Reading side-chain changes in a nanobody against a YhcH/YjgK/YiaL family protein

The target is a YhcH/YjgK/YiaL family protein from Lachnospiraceae: MIADSIKHITLYRGMQPYLDTAIDFLLKTDLSTLPDGKTVIDGDHVFVNVMEADLREAEGATFEYHKKYADLQINITGGEYWECTLSGETAEEYSEERDCGLMTGTPTCTGTLGNGRFTVFFPMEYHKPSCINGDCTHVRKAVIKIEVS

The starting nanobody, numbered sequentially along its chain as the target is: QLQLVESGGGLVQAGGSLRLSCTASGRTANMGWFRQGPGKEREFVASIGWIRTTTYYADSVKGRFTISRDNAKNTLYLQMNSLKSEDTAVYYCAKLGYASSWEFLQHPPFYDVWGKGTRVTVSS

Predicted complex (target, then binder):
């Protein structure tokens, strides 16, 4: 997984072809100008979902994972708490239709978004985004889906 | 626990109008309307965001239905105009749970609180 500031995002060029596409999009785009919903960047390979989210209590929430897409997550407004782990117990089986499965587990890495911080969660990395961070209980966020093949 | 109560359903003639309401017992963010016709699966009708109040509509209702909300009253509305017999269904309001993508707005399993529904019957 990657957790860094957008000021450093060019360090991650050359890792994955469609990650480079996402990086270039982020460098040329003011995310606050995007509409809520899906914006296509490169067909089904790279696209961004923008939405408002109520934050949840981290304790008792499940981790999610994907097999087809990596998630680049960044908050447009607010700053959520997130957790990541690489092991756990299945809570819901993976659904190919949703590209999503759910896990329970103990976090091995945690952090916050906001102020230009981003994360990239690659396929099979169990992540718990959209958690309450102090007084922050609501965010507007972008999730760039990046096909990894 | 959050509760959602729909009202405003009834019998209406084709071409007519009806306004549904959904009162929430507390604050909500993303909300949606779904419907279930006789012998059919529950299907997406419309959704609305909280602060930006961005709206999405199923193609079958676009231009005829308008979703809106009054956050001071914790109330969601669905204005249904130019009603057709195929709009006959039980209409449910629902609160979006956690979702990582906008395409999840159209799928009932991503909604974690549901009202009991209000019946709309459109007669010819």
């Amino acid at each position: 997984m990657i957790a860094d500031s957008i000021k450093h995002i060019t360090l991650y060029r050359g890792m994955q072809p469609y990650l480079d596409t996402a990086i270039d999009f982020l460098l040329k785009t003011d995310l606050s100008t995007l509409p809520d919903g899906k914006t296509v960047i490169d067909g089904d390979h790279v696209f961004v979902n923008v939405m408002e989210a109520d934050l949840r209590e981290a304790e008792g929430a499940t981790f999610e994972y994907h097999k087809k897409y990596a998630d680049l997550q960044i908050n447009i407004t607010g700053g959520e708490y997130w957790e990541c782990t690489l092991s756990g117990e299945t809570a819901e089986e993976y659904s190919e239709e949703r590209d999503c499965g759910l896990m329970t587990g103990t976090p091995t890495c945690t952090g916050t978004l906001g102020n230009g911080r981003f994360t990239v969660f690659f396929p099979m990395e169990y992540h718990k985004p959209s958690c309450i961070n102090g007084d922050c209980t609501h965010v507007r966020k972008a999730v760039i889906k990046i096909e990894v093949s | 626990q959050l509760q959602l109560v729909e009202s405003g359903g009834g019998l209406v003639q084709a071409g007519g109008s009806l306004r549904l309401s959904c009162t929430a017992s507390g604050r909500t963010a993303n909300m949606g309307w779904f419907r279930q016709g006789p012998g059919k699966e529950r299907e997406f009708v419309a959704s609305i965001g909280w602060i930006r109040t961005t709206t999405y509509y199923a193609d079958s209702v676009k231009g005829r239905f308008t979703i809106s909300r009054d956050n001071a009253k914790n109330t969601l509305y669905l204005q249904m105009n130019s009603l057709k017999s195929e709009d006959t269904a039980v209409y449910y309001c629902a609160k979006l749970g956690y979702a990582s993508s906008w395409e999840f707005l159209q799928h009932p399993p991503f909604y974690d609180v549901w009202g009991k529904g209000t019946r709309v019957t459109v007669s010819s």

All structures and binding effects described here come from computation, and none has been measured.

What happens when Tyr98Lys puts a lysine in CDR3, the binder's third antigen-binding loop? Predicted binding is reduced. A flat aromatic ring gives way to a flexible, positively charged chain, and the result suggests that tyrosine suits the position better. Neither design can be placed reliably on the target, so no particular contact can be blamed. The starting design remains the template, the best design so far and the one on which each variant is built.

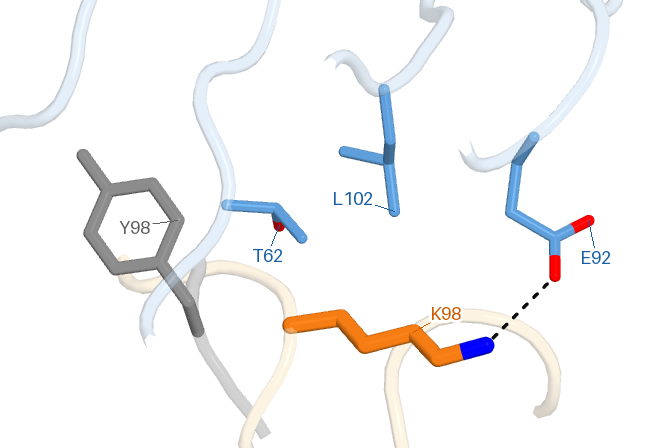
Tyr98Lys near target Thr62, Glu92 and Leu102, with the old binder laid onto the new pose, the old side chain gray, the new one orange and target residues blue. The close-ups each come from a single predicted structure, whose polar contacts are dashed; the text goes by what most predictions agree on, which may be fewer bonds.

How does the binder fare with Gly49Ser and Arg52Gly, both in CDR2? It comes out behind in the prediction. The pair moves glycine's backbone freedom to another point in the loop and removes a positive charge. Either could matter, but the binding geometry is too uncertain to say.

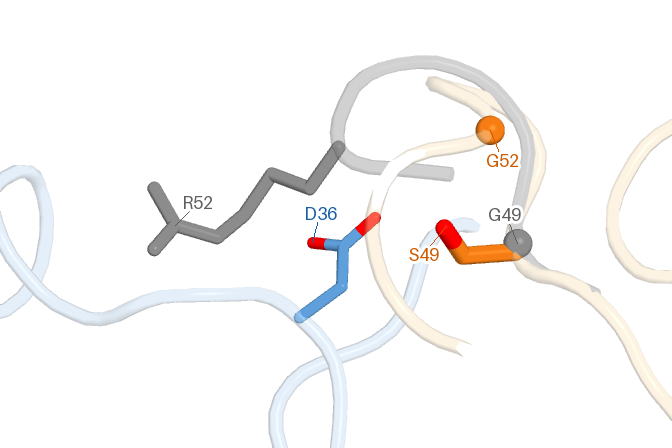
Gly49Ser and Arg52Gly with target Asp36, the old binder laid onto the new pose.

What if Ala29His in CDR1 is combined with Tyr98Asp? The result is a predicted loss. One small side chain becomes a polar ring, while an aromatic one becomes a short acid. Losing tyrosine may be the cost, as with lysine, though the histidine's share is unknown and there is no dependable pose to consult.

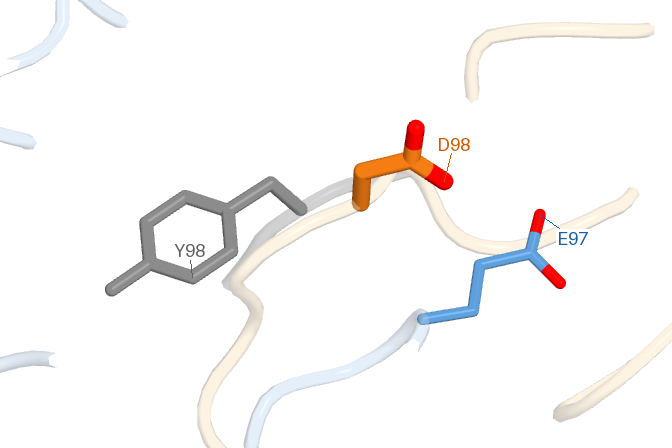
Tyr98Asp with target Glu97, the old binder laid onto the new pose.

What does Trp102Asp do in the middle of CDR3? It reduces predicted binding. Tryptophan offers a broad surface for burial, whereas aspartate is small and costly to take out of water. The large ring therefore seems useful here, although neither model settles what it touches.

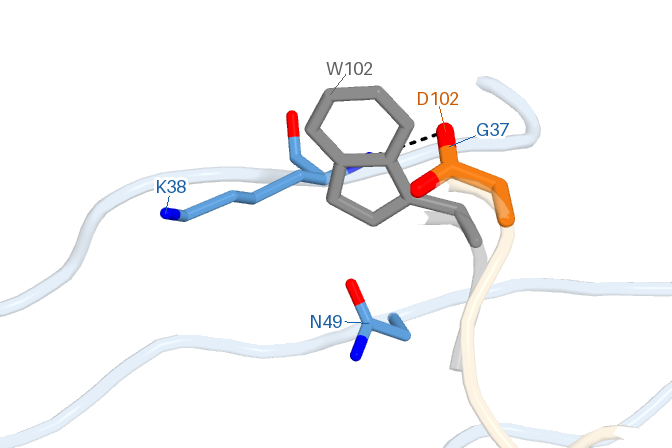
Trp102Asp beside target Gly37, Lys38 and Asn49.

Where do Lys95Met and Phe104Trp, both in CDR3, leave the design? They leave it behind the template in the prediction. The base of the loop loses a positive charge, and an aromatic side chain farther along grows larger. With the placement unresolved and both changes made together, the cause stays open.

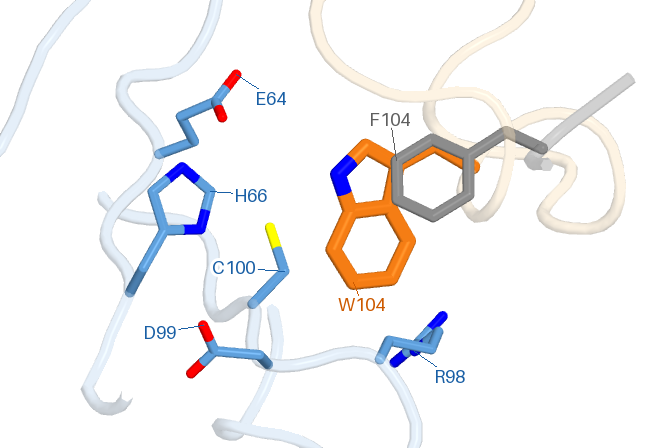
Phe104Trp with target Glu64, His66, Arg98, Asp99 and Cys100.

What follows from Asn30Leu in CDR1 together with Ser101Met in CDR3? Predicted binding is essentially unchanged, and the template is kept. Both substitutions trade a polar side chain for a hydrophobic one. Such surface generally pays only when it is buried against a partner, and no trustworthy pose shows that here.

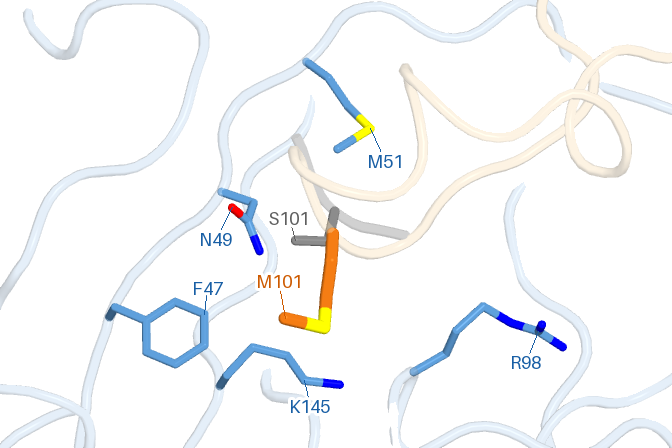
Ser101Met with target Phe47, Asn49, Met51, Arg98 and Lys145.

How do Tyr98Trp and His107Asn in CDR3 compare with the template? Together they bring a predicted loss. Position 98 stays aromatic but grows and loses its hydroxyl, while position 107 exchanges a ring for an amide. Keeping an aromatic residue at 98 is not enough in this pairing, though the uncertain structure cannot single out either change.

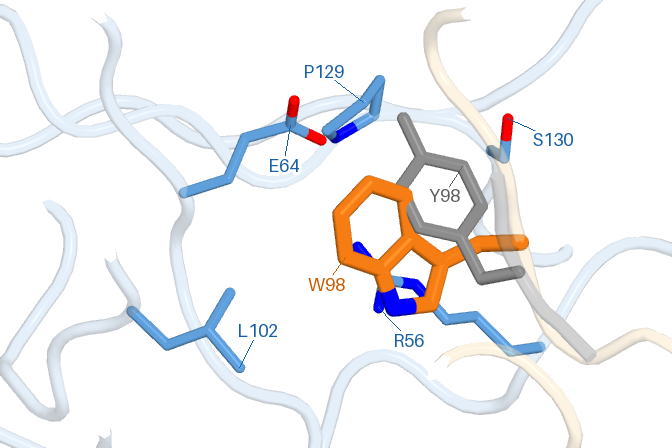
Tyr98Trp among target Arg56, Glu64, Leu102, Pro129 and Ser130.

What is the effect of Ser100Arg, a long basic side chain in CDR3? The prediction is about level with the template. This variant does adopt a well-defined pose, with the arginine lying against target Glu64 and Val143 and forming a salt bridge to Glu64. It also comes close to the positive charge of target Lys145, so repulsion may offset the attraction. The substitution is not carried forward.

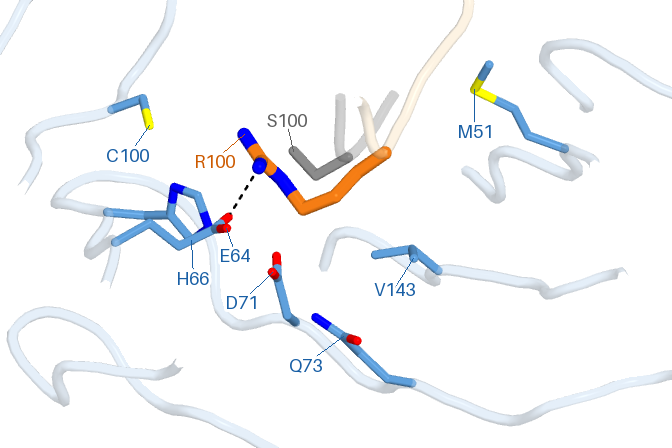
Ser100Arg with target residues including Glu64, His66, Asp71 and Val143.

What about changing two neighboring serines, with Ser100Asn and Ser101Met? Predicted binding stays much the same. Asparagine keeps position 100 polar and neutral, and methionine adds flexible bulk at 101. No clear pose emerges, so the pair appears tolerated but offers no reason to replace the template.

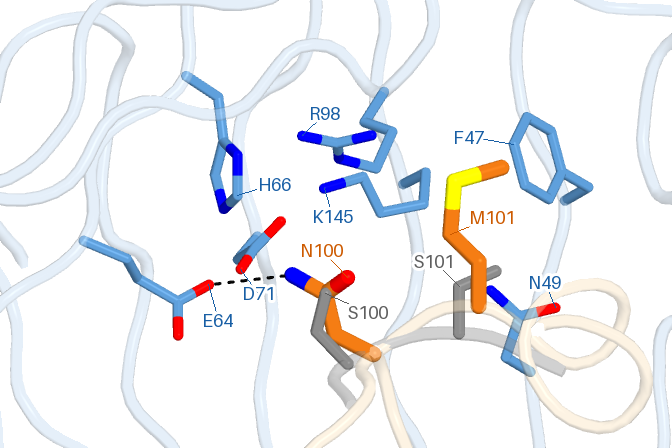
Ser100Asn and Ser101Met with target residues including Phe47, Asn49, Glu64 and Lys145.

How does Ile51Val in CDR2 perform alongside Trp102Tyr? There is no real predicted change, and the template stands. The variant can be placed with confidence, however. Its Val51 rests against target Glu52, while its Tyr102 lies along target Asp36, Gly37, Asn49 and Val50, hydrogen bonding to the backbone of Gly37 and Val50. Set beside Trp102Asp, this suggests that position 102 suits an aromatic ring bearing a hydrogen-bond donor.

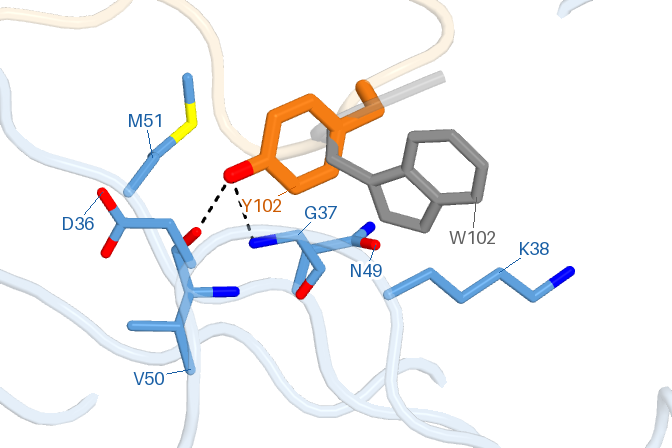
Trp102Tyr with target Asp36, Gly37, Lys38, Asn49, Val50 and Met51.

What does Tyr98Glu do on its own? It comes out behind in the prediction, again without a reliable pose. A positive and a negative side chain have now each lost ground as single substitutions here. The likelier cause is therefore the missing tyrosine, whatever the sign of the charge that replaces it.

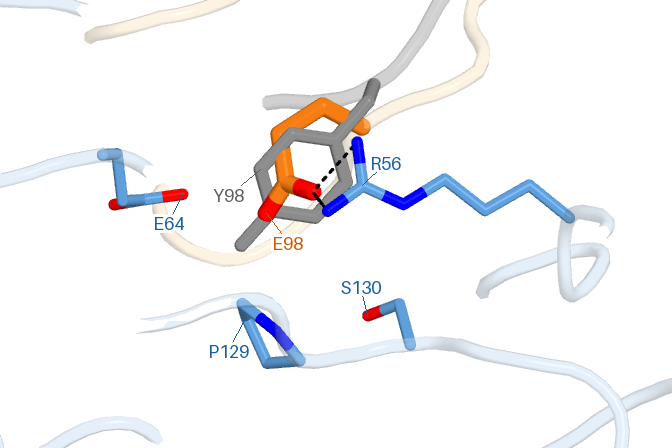
Tyr98Glu with target Arg56, Glu64, Pro129 and Ser130.

What happens with Trp50Lys in CDR2 and Lys95Asn at the base of CDR3? Predicted binding is reduced. The net charge is preserved, but a positive group moves between loops and a large ring disappears. Both variants that replace binder Lys95 have fallen behind, yet each carries a second substitution, and no dependable contacts explain either loss.

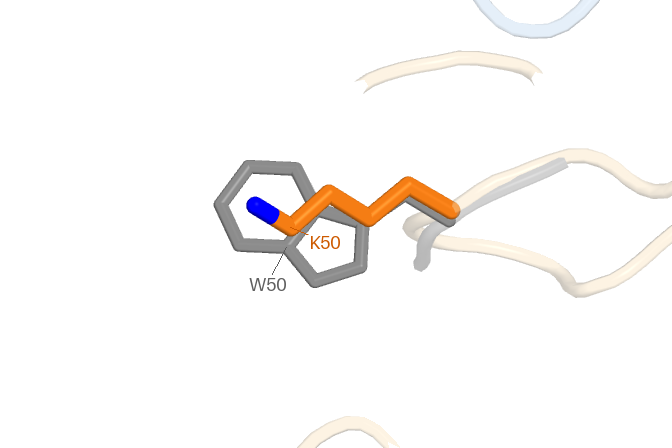
Trp50Lys, the old binder laid onto the new pose, with no target residue near enough to draw.

How does the design respond to Ile51Tyr in CDR2 and Phe104Leu in CDR3? It shows a large predicted gain and becomes the template. Where the starting design has no settled placement, this variant has a definite one. Binder Tyr51 sits against target Asp36 and Glu52 and hydrogen bonds to Glu52, while binder Leu104 leans on target Arg98.

A polar group at 51 may suit this acidic patch better than isoleucine does, and leucine may fit the long arginine side chain better than a rigid ring. The substitutions arrive together, so neither can claim the gain alone.

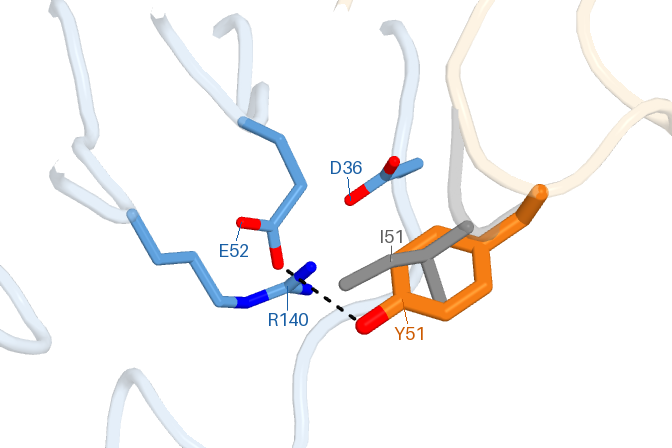
Ile51Tyr with target Asp36, Glu52 and Arg140, the old binder laid onto the new pose.

What do Asn30Ser and Tyr51Phe do to this template? They put it far behind in the prediction and are dropped. In the template, binder Asn30 hydrogen bonds to the backbone of target Glu52, and binder Tyr51 bonds to the same residue. Serine has a shorter reach than asparagine, phenylalanine lacks the hydroxyl, and the variant no longer holds a clear pose. Polar groups around this target strand seem to matter, but the loss could come from either position or both.

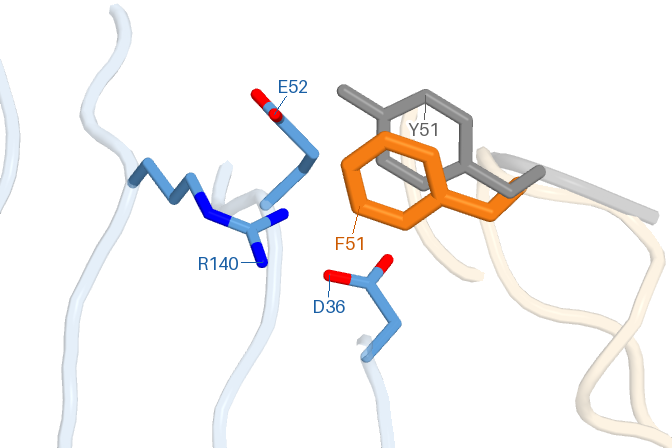
Tyr51Phe with target Asp36, Glu52 and Arg140, the variant laid onto the earlier design's pose.

What comes of Leu96Ala and Pro109Leu, on opposite flanks of CDR3? Predicted binding is improved, and both join the template. Position 96 makes no lasting contact with the target before or after. At 109, proline only grazes target Glu92 and Leu102, whereas leucine settles against both.

The interface also shifts elsewhere. Binder Thr54 gains a hydrogen bond to the backbone of target Asp36, and binder Lys95 gains a salt bridge with target Asp54. The backbone hydrogen bond to target Asn49 passes from binder Ser100 to Trp102, and binder His107 loses its packing and hydrogen bond with target Glu92. Fuller packing at 109 is a plausible reason for the gain, but either substitution could be reshaping the loop.

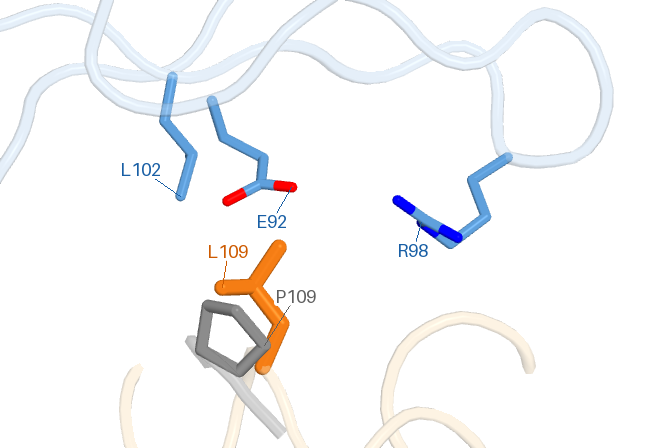
Pro109Leu beside target Glu92, Arg98 and Leu102.

What happens when Tyr51Asp places a short acid in CDR2? The variant comes out ahead in the prediction and becomes the template. The contacts do not explain why. Aspartate still touches target Asp36, now bringing like charges close, and it gives up tyrosine's packing and hydrogen bond with target Glu52. The hydrogen bond from binder Thr54 and the salt bridge from binder Lys95 disappear too. Evidently this design can do without a bond between position 51 and target Glu52.

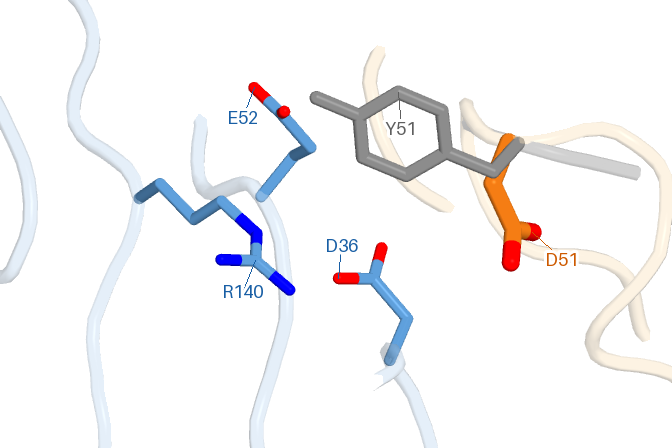
Tyr51Asp with target Asp36, Glu52 and Arg140.

How does Tyr56Arg, just past CDR2, fare in combination with Tyr98Asp? The predicted loss is large. In the template, binder Tyr56 only brushes target Gly37 and Lys38, while binder Tyr98 nestles among target Arg56, Glu64, Pro129 and Ser130 and hydrogen bonds to Gln73. The variant cannot be placed reliably. Aspartate would fill little of the ring's space and would bring negative charge toward target Glu64. Given the earlier single substitutions, position 98 is the likelier cause, though the change at 56 may contribute.

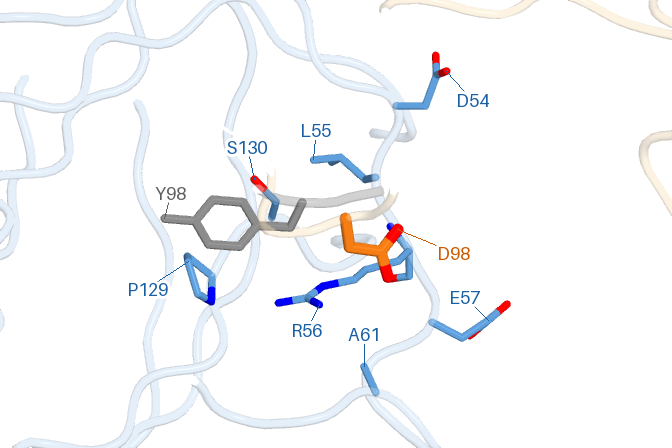
Tyr98Asp with target residues including Arg56, Pro129 and Ser130, the variant laid onto the earlier design's pose.

What does Ser100Glu bring to CDR3? Predicted binding is reduced, so serine stays. Serine simply hydrogen bonds to target Lys145. Glutamate forms a salt bridge with that lysine, hydrogen bonds to target His66 and presses against target Glu64, His66 and Val143, while binder Lys95 regains its bridge to target Asp54. But the new acid also sits close to target Glu64 and Asp71, and that repulsion probably outweighs the added contacts. As arginine also showed, a charge of either sign finds a like charge waiting here.

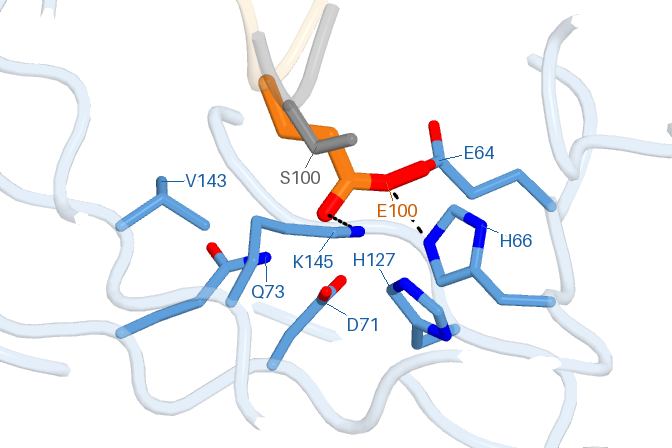
Ser100Glu with target residues including Glu64, His66, Asp71, Val143 and Lys145.

The best design overall carries Ile51Asp, Leu96Ala, Phe104Leu and Pro109Leu. It comes out far ahead of the start in the prediction, with a confidently modelled interface.

Its sequence is: QLQLVESGGGLVQAGGSLRLSCTASGRTANMGWFRQGPGKEREFVASIGWDRTTTYYADSVKGRFTISRDNAKNTLYLQMNSLKSEDTAVYYCAKAGYASSWELLQHPLFYDVWGKGTRVTVSS

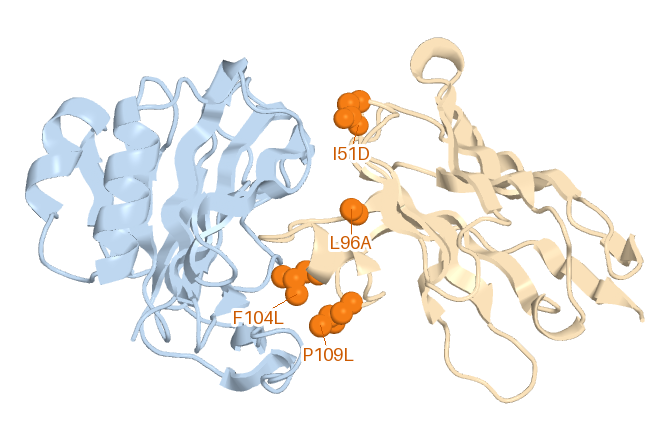
The whole final complex, with the target pale blue, the binder pale orange and the side chains that differ from the start as orange spheres.

Against this target, the predictions favor an interface carried largely by CDR3. They prefer tyrosine at binder position 98, where it combines ring packing with a hydrogen bond to target Gln73. Position 102 suits a hydrogen-bonding aromatic: tryptophan lies on target Gly37, Asn49 and Met51 and bonds to the backbone of Val50, and tyrosine appears tolerated. Small, neutral serine serves at 100. Leucines at 104 and 109 are favored against target Arg98 and the Glu92 and Leu102 patch respectively, though each was tested only with a partner substitution. Binder Glu103 adds a salt bridge to target Lys38, while binder His107 and Phe110 meet target Arg98 and Cys100.

The other loops gather around target Glu52, which takes a salt bridge from binder Arg27, a hydrogen bond to its backbone from Asn30, and packing from Ala29 and Trp50. No single substitution tests these roles. At binder position 51, aspartate is preferred to tyrosine for reasons the contacts leave unclear. The predictions argue against trading the rings at 98 or 102 for charged side chains, putting an acid at 100, or shortening Asn30 while making 51 nonpolar.